Edits to a helical minibinder against a DUF1905 protein

The target is a DUF1905 domain-containing protein from Alphaproteobacteria: MTDLTLEFTAVLWASAGPGAWYFLTLPADSAAQIRFFRQRHPGFGTLRVTATLGGSRWATSLFPDKASGSFFLPVKADVRRREGLHPGIEATVSLTLSL

The starting binder has 94 residues: SDEDDFDDEVYEQIADAFSEIIQRFIRGEAPNNIAELRALRNELRRLLRLAKKRAEEIKERDDDDSGKDDFDALIDLLEDLLKAIEAQIKSALA

Modelled complex:
């Protein structure tokens, strides 16, 4: 089995700058699981994920934060609208990473 | 052409480049003048063209749409940022 499924809760935040991006930062334990999974599966180059948040399910990518060793999950506008999400709102997300 | 591995190299290149753009924004290094905005717009347009081209190549070689779906998600992210940058350039020129 080459799937990793994990769940985490984090607070939505918006980046500074043009075209504000909206992210959830993975908690340290979730990030560690992903880093360990990547090390054990060398052919797994991209961090493509399926995310489930409330009633929404969508494909996206995790983006590594090299400074913290964590990852950012982008939350696109239609998901934010459907789920009533704003910066400062806490959300619980299930991620599936597959080879 | 049947040698697609688990990791699409073009996907990885585009995702890495996009991640670096996001990191610049997080570090407070987002473009703050028209020349920098235009440079970012041009980079995003190039990445978007590469992503769309690769997605079409995958679609033509394979009836399975799974690889295309992954590119569609990345394309959506690139288009969202490009729209925002283009709007900022338009505003700065008004």
């Amino acid at each position: 089995m080459t799937d990793l499924t994990l769940e985490f809760t984090a607070v939505l935040w918006a980046s500074a700058g043009p075209g504000a991006w909206y992210f959830l930062t993975l908690p340290a334990d979730s990030a560690a699981q992903i880093r360990f999974f990547r090390q054990r599966h060398p052919g797994f180059g991209t961090l493509r994920v399926t995310a489930t948040l409330g009633g929404s399910r969508w494909a996206t990518s995790l983006f590594p934060d090299k400074a913290s060793g964590s990852f950012f999950l982008p939350v696109k506008a239609d998901v934010r609208r459907r789920e009533g999400l704003h910066p400062g709102i806490e959300a619980t997300v299930s991620l599936t990473l597959s080879l | 052409s049947d040698e697609d591995d688990f990791d699409d190299e073009v996907y990885e290149q585009i995702a890495d480049a996009f991640s670096e753009i996001i990191q610049r924004f997080i570090r407070g290094e987002a473009p703050n003048n028209i020349a920098e905005l235009r440079a970012l717009r041009n980079e995003l347009r190039r990445l978007l063209r590469l992503a769309k081209k690769r997605a079409e190549e995958i679609k033509e070689r394979d009836d399975d749409d799974s690889g295309k779906d992954d590119f569609d998600a990345l394309i959506d992210l690139l288009e969202d940022l490009l729209k925002a940058i283009e709007a900022q350039i338009k505003s700065a020129l008004a």

The site spans several target strands and their loops, with aromatic residues (Trp13, Trp21, Phe23, Phe63, Phe72) alongside charged ones (Arg48, Asp65, Lys66, Lys76). The binder meets it with helices 1 and 3. All structures and binding effects here are computed estimates, untested by experiment. Each candidate edits the current lead, initially the starting binder.

Relative to the current lead, p.Asp7Gln seems in the model to leave complex formation unaffected. The helix 1 aspartate only grazes target Phe44, and glutamine finds no steady partner, so little appears to be at stake.

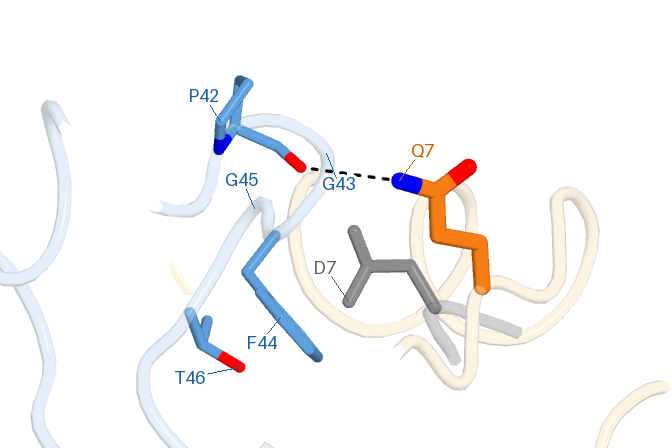
The p.Asp7Gln edit near target Phe44 and Gly45, with the old side chain gray, the new one orange and target residues blue. Throughout, dashed lines are the polar contacts of just the one model drawn; the text follows the consensus of the predictions, so the two can differ.

For p.Asp7Glu, the predicted consequence for binding is no real difference. Keeping the charge on a longer side chain brings no lasting contact either, and Asp7 stays.

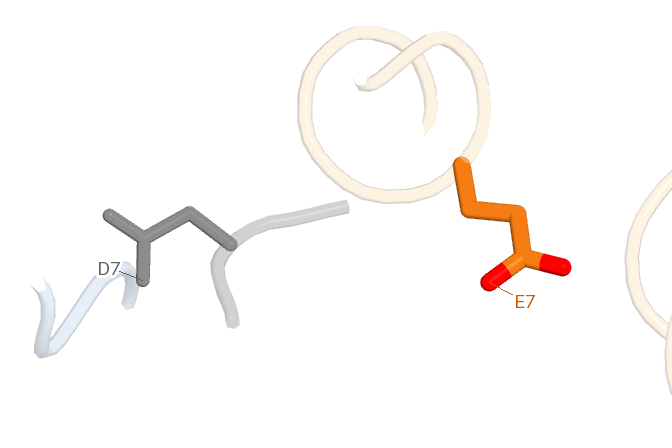
The p.Asp7Glu edit, with the old binder overlaid on the new pose and no target residue close enough to draw.

The candidate with p.Gln23Asn and p.Arg27Tyr has an estimated affinity higher than the current lead's. In helix 1, Gln23 hydrogen-bonds to the backbone of target Pro64. The shorter Asn23 keeps that bond, adds one to the Lys66 backbone and rests against that lysine. Arg27 has no steady partner, whereas Tyr27 hydrogen-bonds to target Asp65 and packs against Asp65, Ala67 and Phe72, a patch that plausibly suits a ring with a polar tip. Both edits carry forward, though their shares cannot be separated.

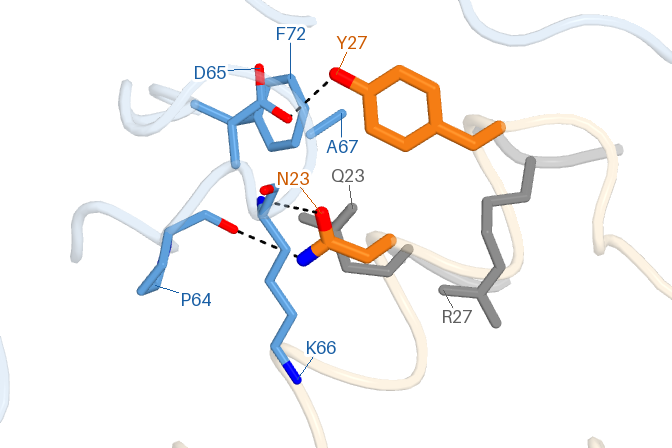
The p.Gln23Asn and p.Arg27Tyr edits with target Pro64, Asp65, Lys66, Ala67 and Phe72.

Together, p.Phe18Trp and p.Ile26Glu render the binder far less sticky in the prediction. In the lead's helix 1, Phe18 lies against target Trp21 and Phe63, and Ile26 against Trp13 and Phe72. The variant cannot be placed reliably, so its contacts are unknown. A charge among aromatic rings and an oversized residue at 18 are both plausible causes. Neither edit is kept.

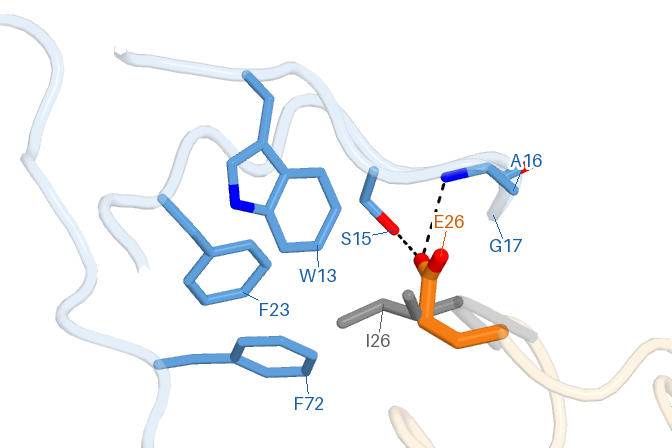
The p.Ile26Glu edit with target Trp13, Phe23 and Phe72.

Compared with the current lead, p.Ala84Gly is predicted to favor complex formation, and it is adopted. Ala84 in helix 3 presses on target Gly19, while glycine only brushes Pro18 and Gly19. Elsewhere, binder Glu12 gains target Phe44 and binder Phe18 loses Trp21. Removing the methyl may let the target loop settle more comfortably, but the contacts do not establish this.

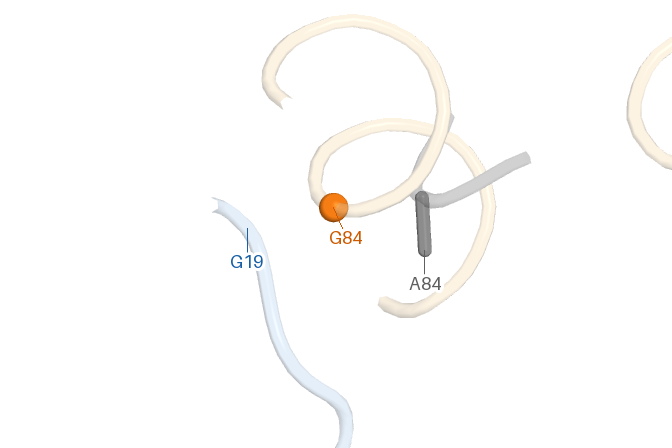
The p.Ala84Gly edit beside target Gly19.

With p.Tyr11Phe, the modeled effect on complex formation is negligible. This helix 1 ring still lies against target Arg48 but loses its hydrogen bond to Ser61, suggesting that the hydroxyl adds little. Tyr11 stays.

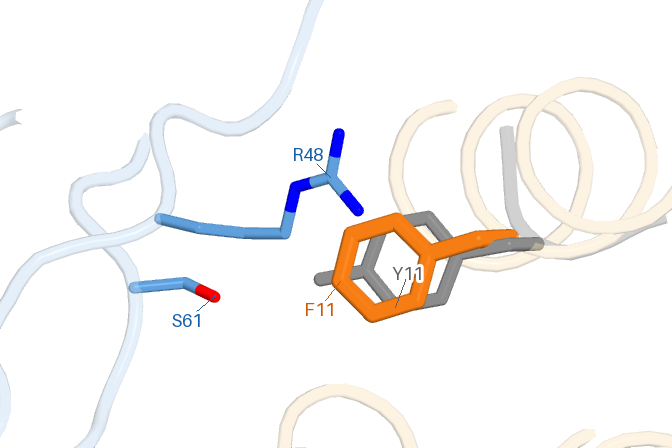
The p.Tyr11Phe edit with target Arg48 and Ser61.

The p.Asp80Trp variant's affinity is estimated to be far below the current lead's. Asp80 in helix 3 rests on target Lys76 and hydrogen-bonds to the Ala77 backbone. Tryptophan trades these for packing on Trp21, Phe23 and Pro74, while binder Ile22 loses target Phe63 and Phe72. The bulky ring probably disturbs the seating of helix 1 as well as forfeiting a polar anchor. It is dropped.

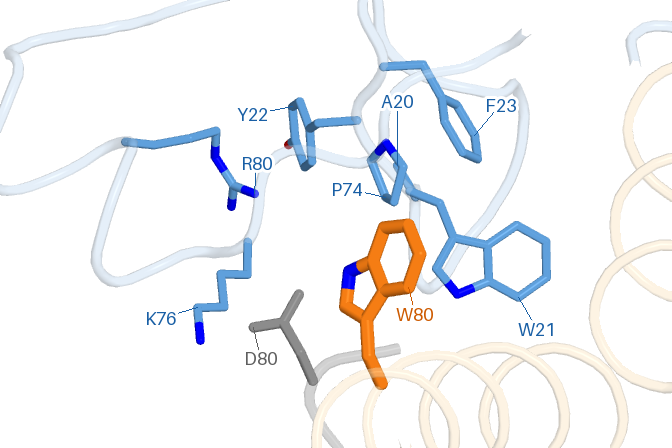
The p.Asp80Trp edit with target Trp21, Phe23, Pro74 and Lys76.

The p.Asp76Glu edit makes the binder less sticky in the model. Either acid forms a salt bridge from helix 3 to target Lys76. With glutamate, binder Phe18 gains target Trp21, and binder Phe25 and Pro31 gain Pro18, but Ile26 loses target Phe23 and Tyr27 loses Phe72. The extra methylene may shift the binder unfavorably, and Asp76 stays.

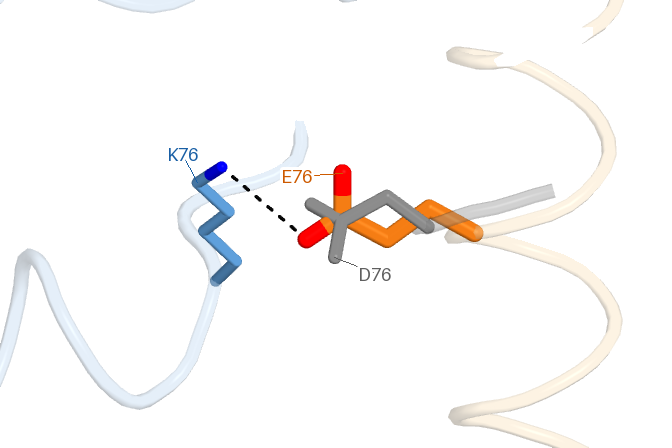
The p.Asp76Glu edit beside target Lys76.

Against the current lead, p.Ile26Val with p.Gly84Ala is predicted to disfavor complex formation. The smaller valine keeps target Trp13 and Phe72 but loses Phe23, and alanine again presses on Gly19. Binder Phe18 regains target Trp21, while Tyr27 loses Phe72. Undoing the earlier glycine edit may account for the decline, so valine's own cost is uncertain. Both are discarded.

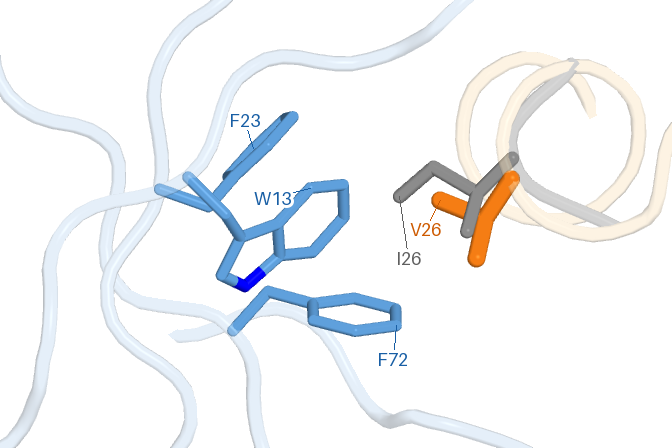
The p.Ile26Val edit with target Trp13, Phe23 and Phe72.

For p.Leu81Lys, the computed consequence is essentially no difference. Leu81 in helix 3 packs on target Trp21 and shares a backbone hydrogen bond with it. Lysine keeps the packing, presumably through its aliphatic stem, and bonds instead to the backbone of target Gly19 and Ala20. Binder Phe18 and Phe25 gain contacts, while Tyr27 loses target Phe72. The changes seem to cancel, and Leu81 stays.

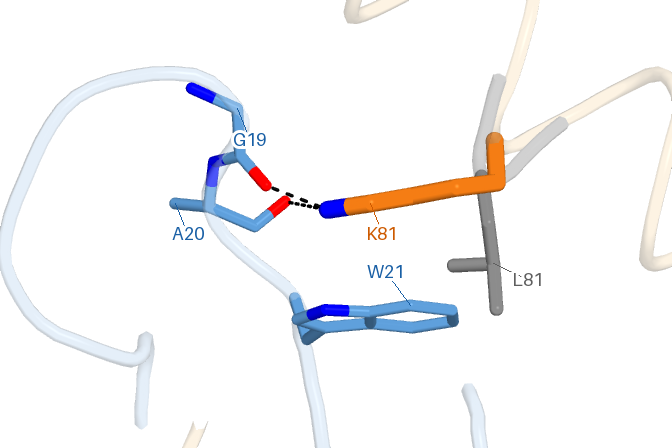
The p.Leu81Lys edit with target Gly19, Ala20 and Trp21.

The p.Asp8Asn variant's estimated affinity exceeds the current lead's. Asp8 in helix 1 has no steady partner, while asparagine hydrogen-bonds to target Arg48, although binder Glu12 loses Phe44. The new bond may explain the gain, but the contacts do not show why a neutral amide engages arginine where the acid does not. Asn8 carries forward.

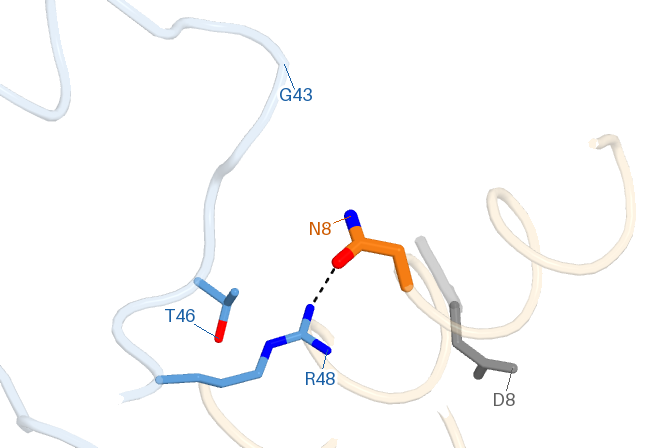
The p.Asp8Asn edit with target Gly43, Thr46 and Arg48.

The p.Asp5Arg edit leaves the binder about as sticky as before in the prediction. Neither residue makes steady contact from this early part of helix 1, which probably explains why reversing the charge matters little. Asp5 stays.

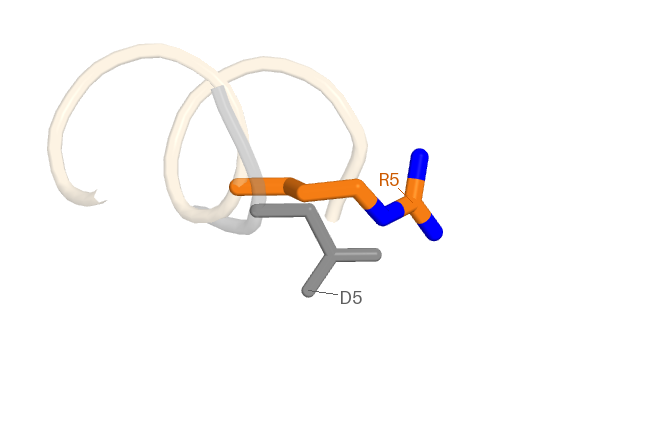
The p.Asp5Arg edit, with no target residue close enough to draw.

Tried on the lead that now carries Asn8, p.Tyr11Phe seems to leave modeled complex formation unchanged. Again the ring holds target Arg48, and the Ser61 bond goes without apparent cost. The lead keeps tyrosine.

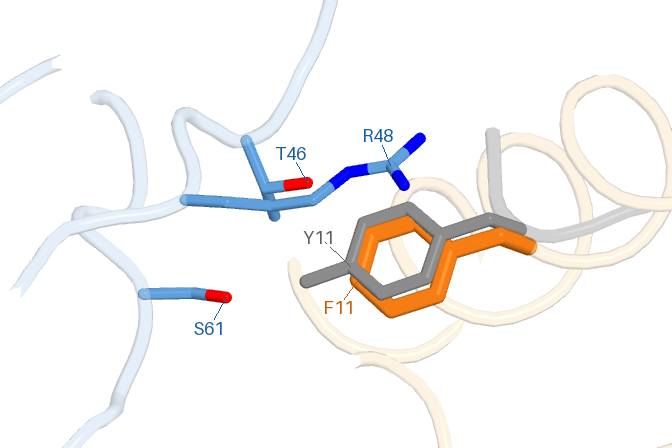
The p.Tyr11Phe edit with target Thr46, Arg48 and Ser61.

For p.Pro31Tyr, the predicted result is neither gain nor loss. The proline, in a binder loop, skims target Pro18. Tyrosine lies against Ala16, and binder Gln88 gains a hydrogen bond to the Pro18 backbone. These contacts may be too peripheral to matter, and Pro31 stays.

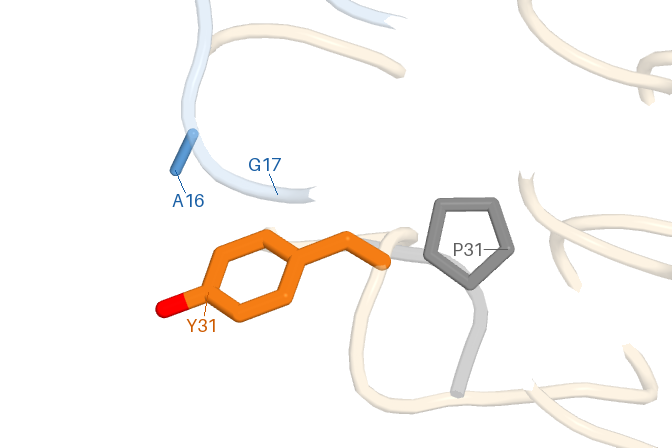
The p.Pro31Tyr edit with target Ala16 and Gly17.

The candidate with p.Phe25Leu and p.Tyr27Gln has an estimated affinity far lower than the current lead's. Phe25 in helix 1 covers target Ser15 and Trp21, whereas leucine moves to Pro18. Gln27 just reaches Ala67, giving up tyrosine's Asp65 bond and Phe72 packing. Binder Ser19 and Ile85 gain contacts, but Leu44 loses target Trp21, Asp80 loses Lys76, and Leu81 loses its backbone bond. Removing both rings appears to unsettle the wider interface, though neither edit can be blamed alone. The lead is unchanged.

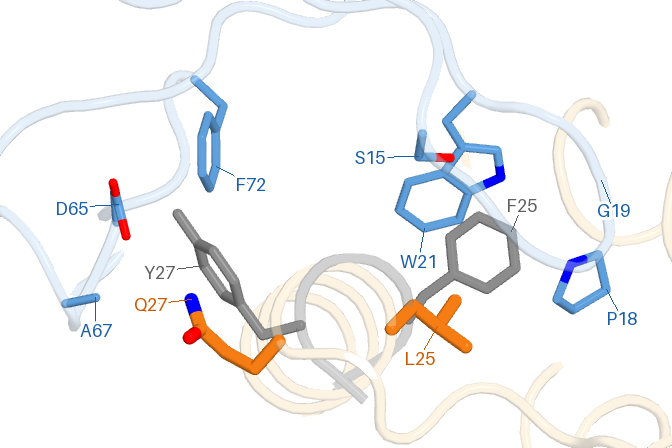
The p.Phe25Leu and p.Tyr27Gln edits with target Ser15, Pro18, Trp21, Asp65, Ala67 and Phe72.

Together, p.Phe18Val and p.Asp80Glu render the binder stickier in the model. Valine keeps phenylalanine's contact with target Phe63, suggesting that a ring is unnecessary there. Glu80 retains the Lys76 contact and Ala77 backbone bond, and its longer chain also packs on Ala77. Binder Gln88 gains a bond to the target's Pro18 backbone, while Leu44 loses Trp21. The credit belongs to the pair, and both carry forward.

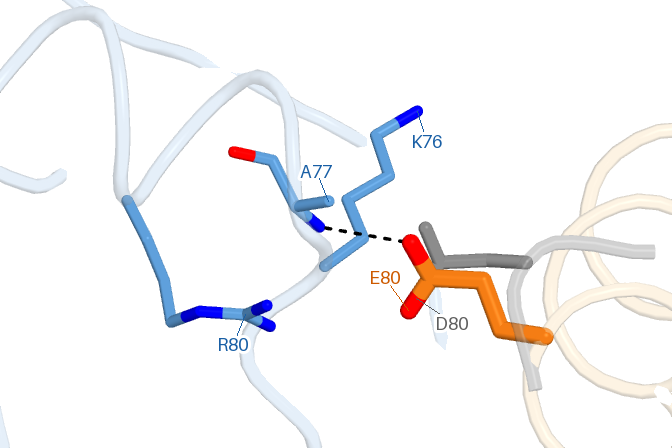
The p.Asp80Glu edit with target Lys76, Ala77 and Arg80.

Relative to the current lead, p.Tyr11Phe with p.Asp70Glu is expected to leave complex formation unaffected. Phe11 again keeps target Arg48 and loses Ser61. Glu70 in helix 3 preserves aspartate's salt bridge to Arg48 and adds packing against it, so either acid seems to serve. Neither edit is adopted.

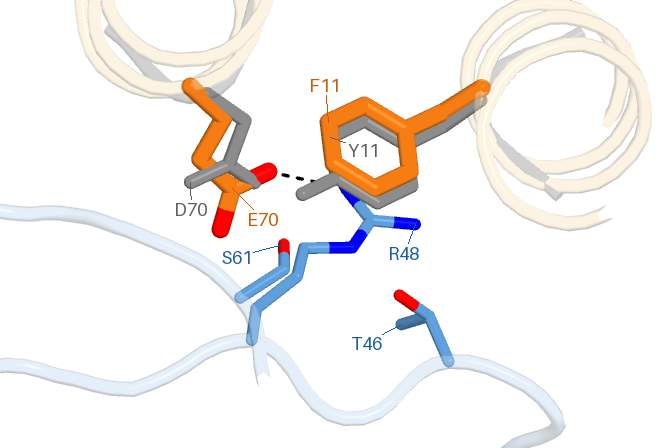
The p.Tyr11Phe and p.Asp70Glu edits with target Thr46, Arg48 and Ser61.

With p.Ala87Lys, the computed outcome is no appreciable difference. Alanine in helix 3 lightly touches target Pro18 and Gly19. Lysine packs on Gly19, but binder Gln88 stops packing on Pro18, which may offset it. Ala87 stays.

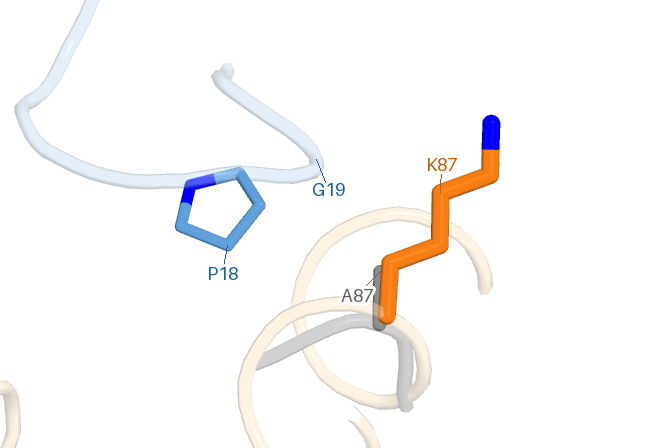
The p.Ala87Lys edit with target Pro18 and Gly19.

The best design overall carries p.Asp8Asn, p.Phe18Val, p.Gln23Asn, p.Arg27Tyr, p.Asp80Glu and p.Ala84Gly. Its interface is modeled with confidence, and its predicted binding is far better than the starting binder's.

Its sequence is: SDEDDFDNEVYEQIADAVSEIINRFIYGEAPNNIAELRALRNELRRLLRLAKKRAEEIKERDDDDSGKDDFDALIDLLEELLKGIEAQIKSALA

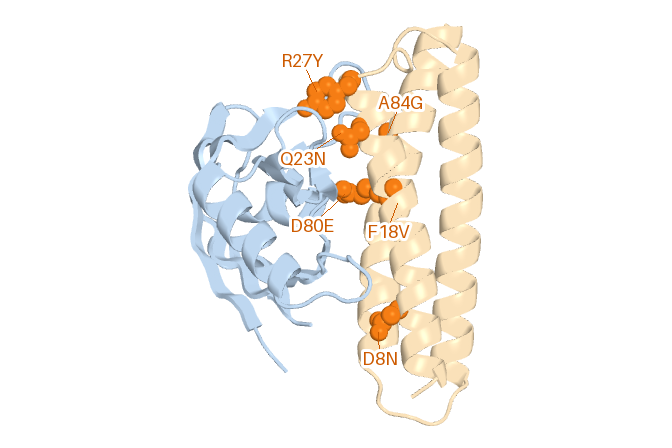
The whole final complex, with the target pale blue, the binder pale orange and side chains that differ from the start as orange spheres.

The predictions favor a binder that covers the target's aromatic patch with nonpolar side chains: Val18 on target Phe63, Ile22 on Phe23, Phe63 and Phe72, Phe25 on Trp21, and Ile26 on Trp13 and Phe72. Helix 3 adds Leu77 on target Phe63 and Pro74, and Leu81 and Ile85 on Trp21, with lysine tolerated at 81.

Around that core, they favor closely fitted polar partners. Binder Asn23 and Tyr27 engage the target stretch from Pro64 to Ala67. Target Arg48 takes Asn8, an aromatic ring at 11 and an acid at 70. The region of target Lys76 and Ala77 suits aspartate at binder 76 and an acid at 80, while glycine at 84 suits the loop around target Gly19.

The models argue against tryptophan at binder 80, glutamate at 76 and a return to alanine at 84. From paired edits only, they also caution against combining extra bulk at 18 with charge at 26, and against removing both rings at 25 and 27. The substitutions tried at 5, 7, 31 and 87 offer no predicted benefit.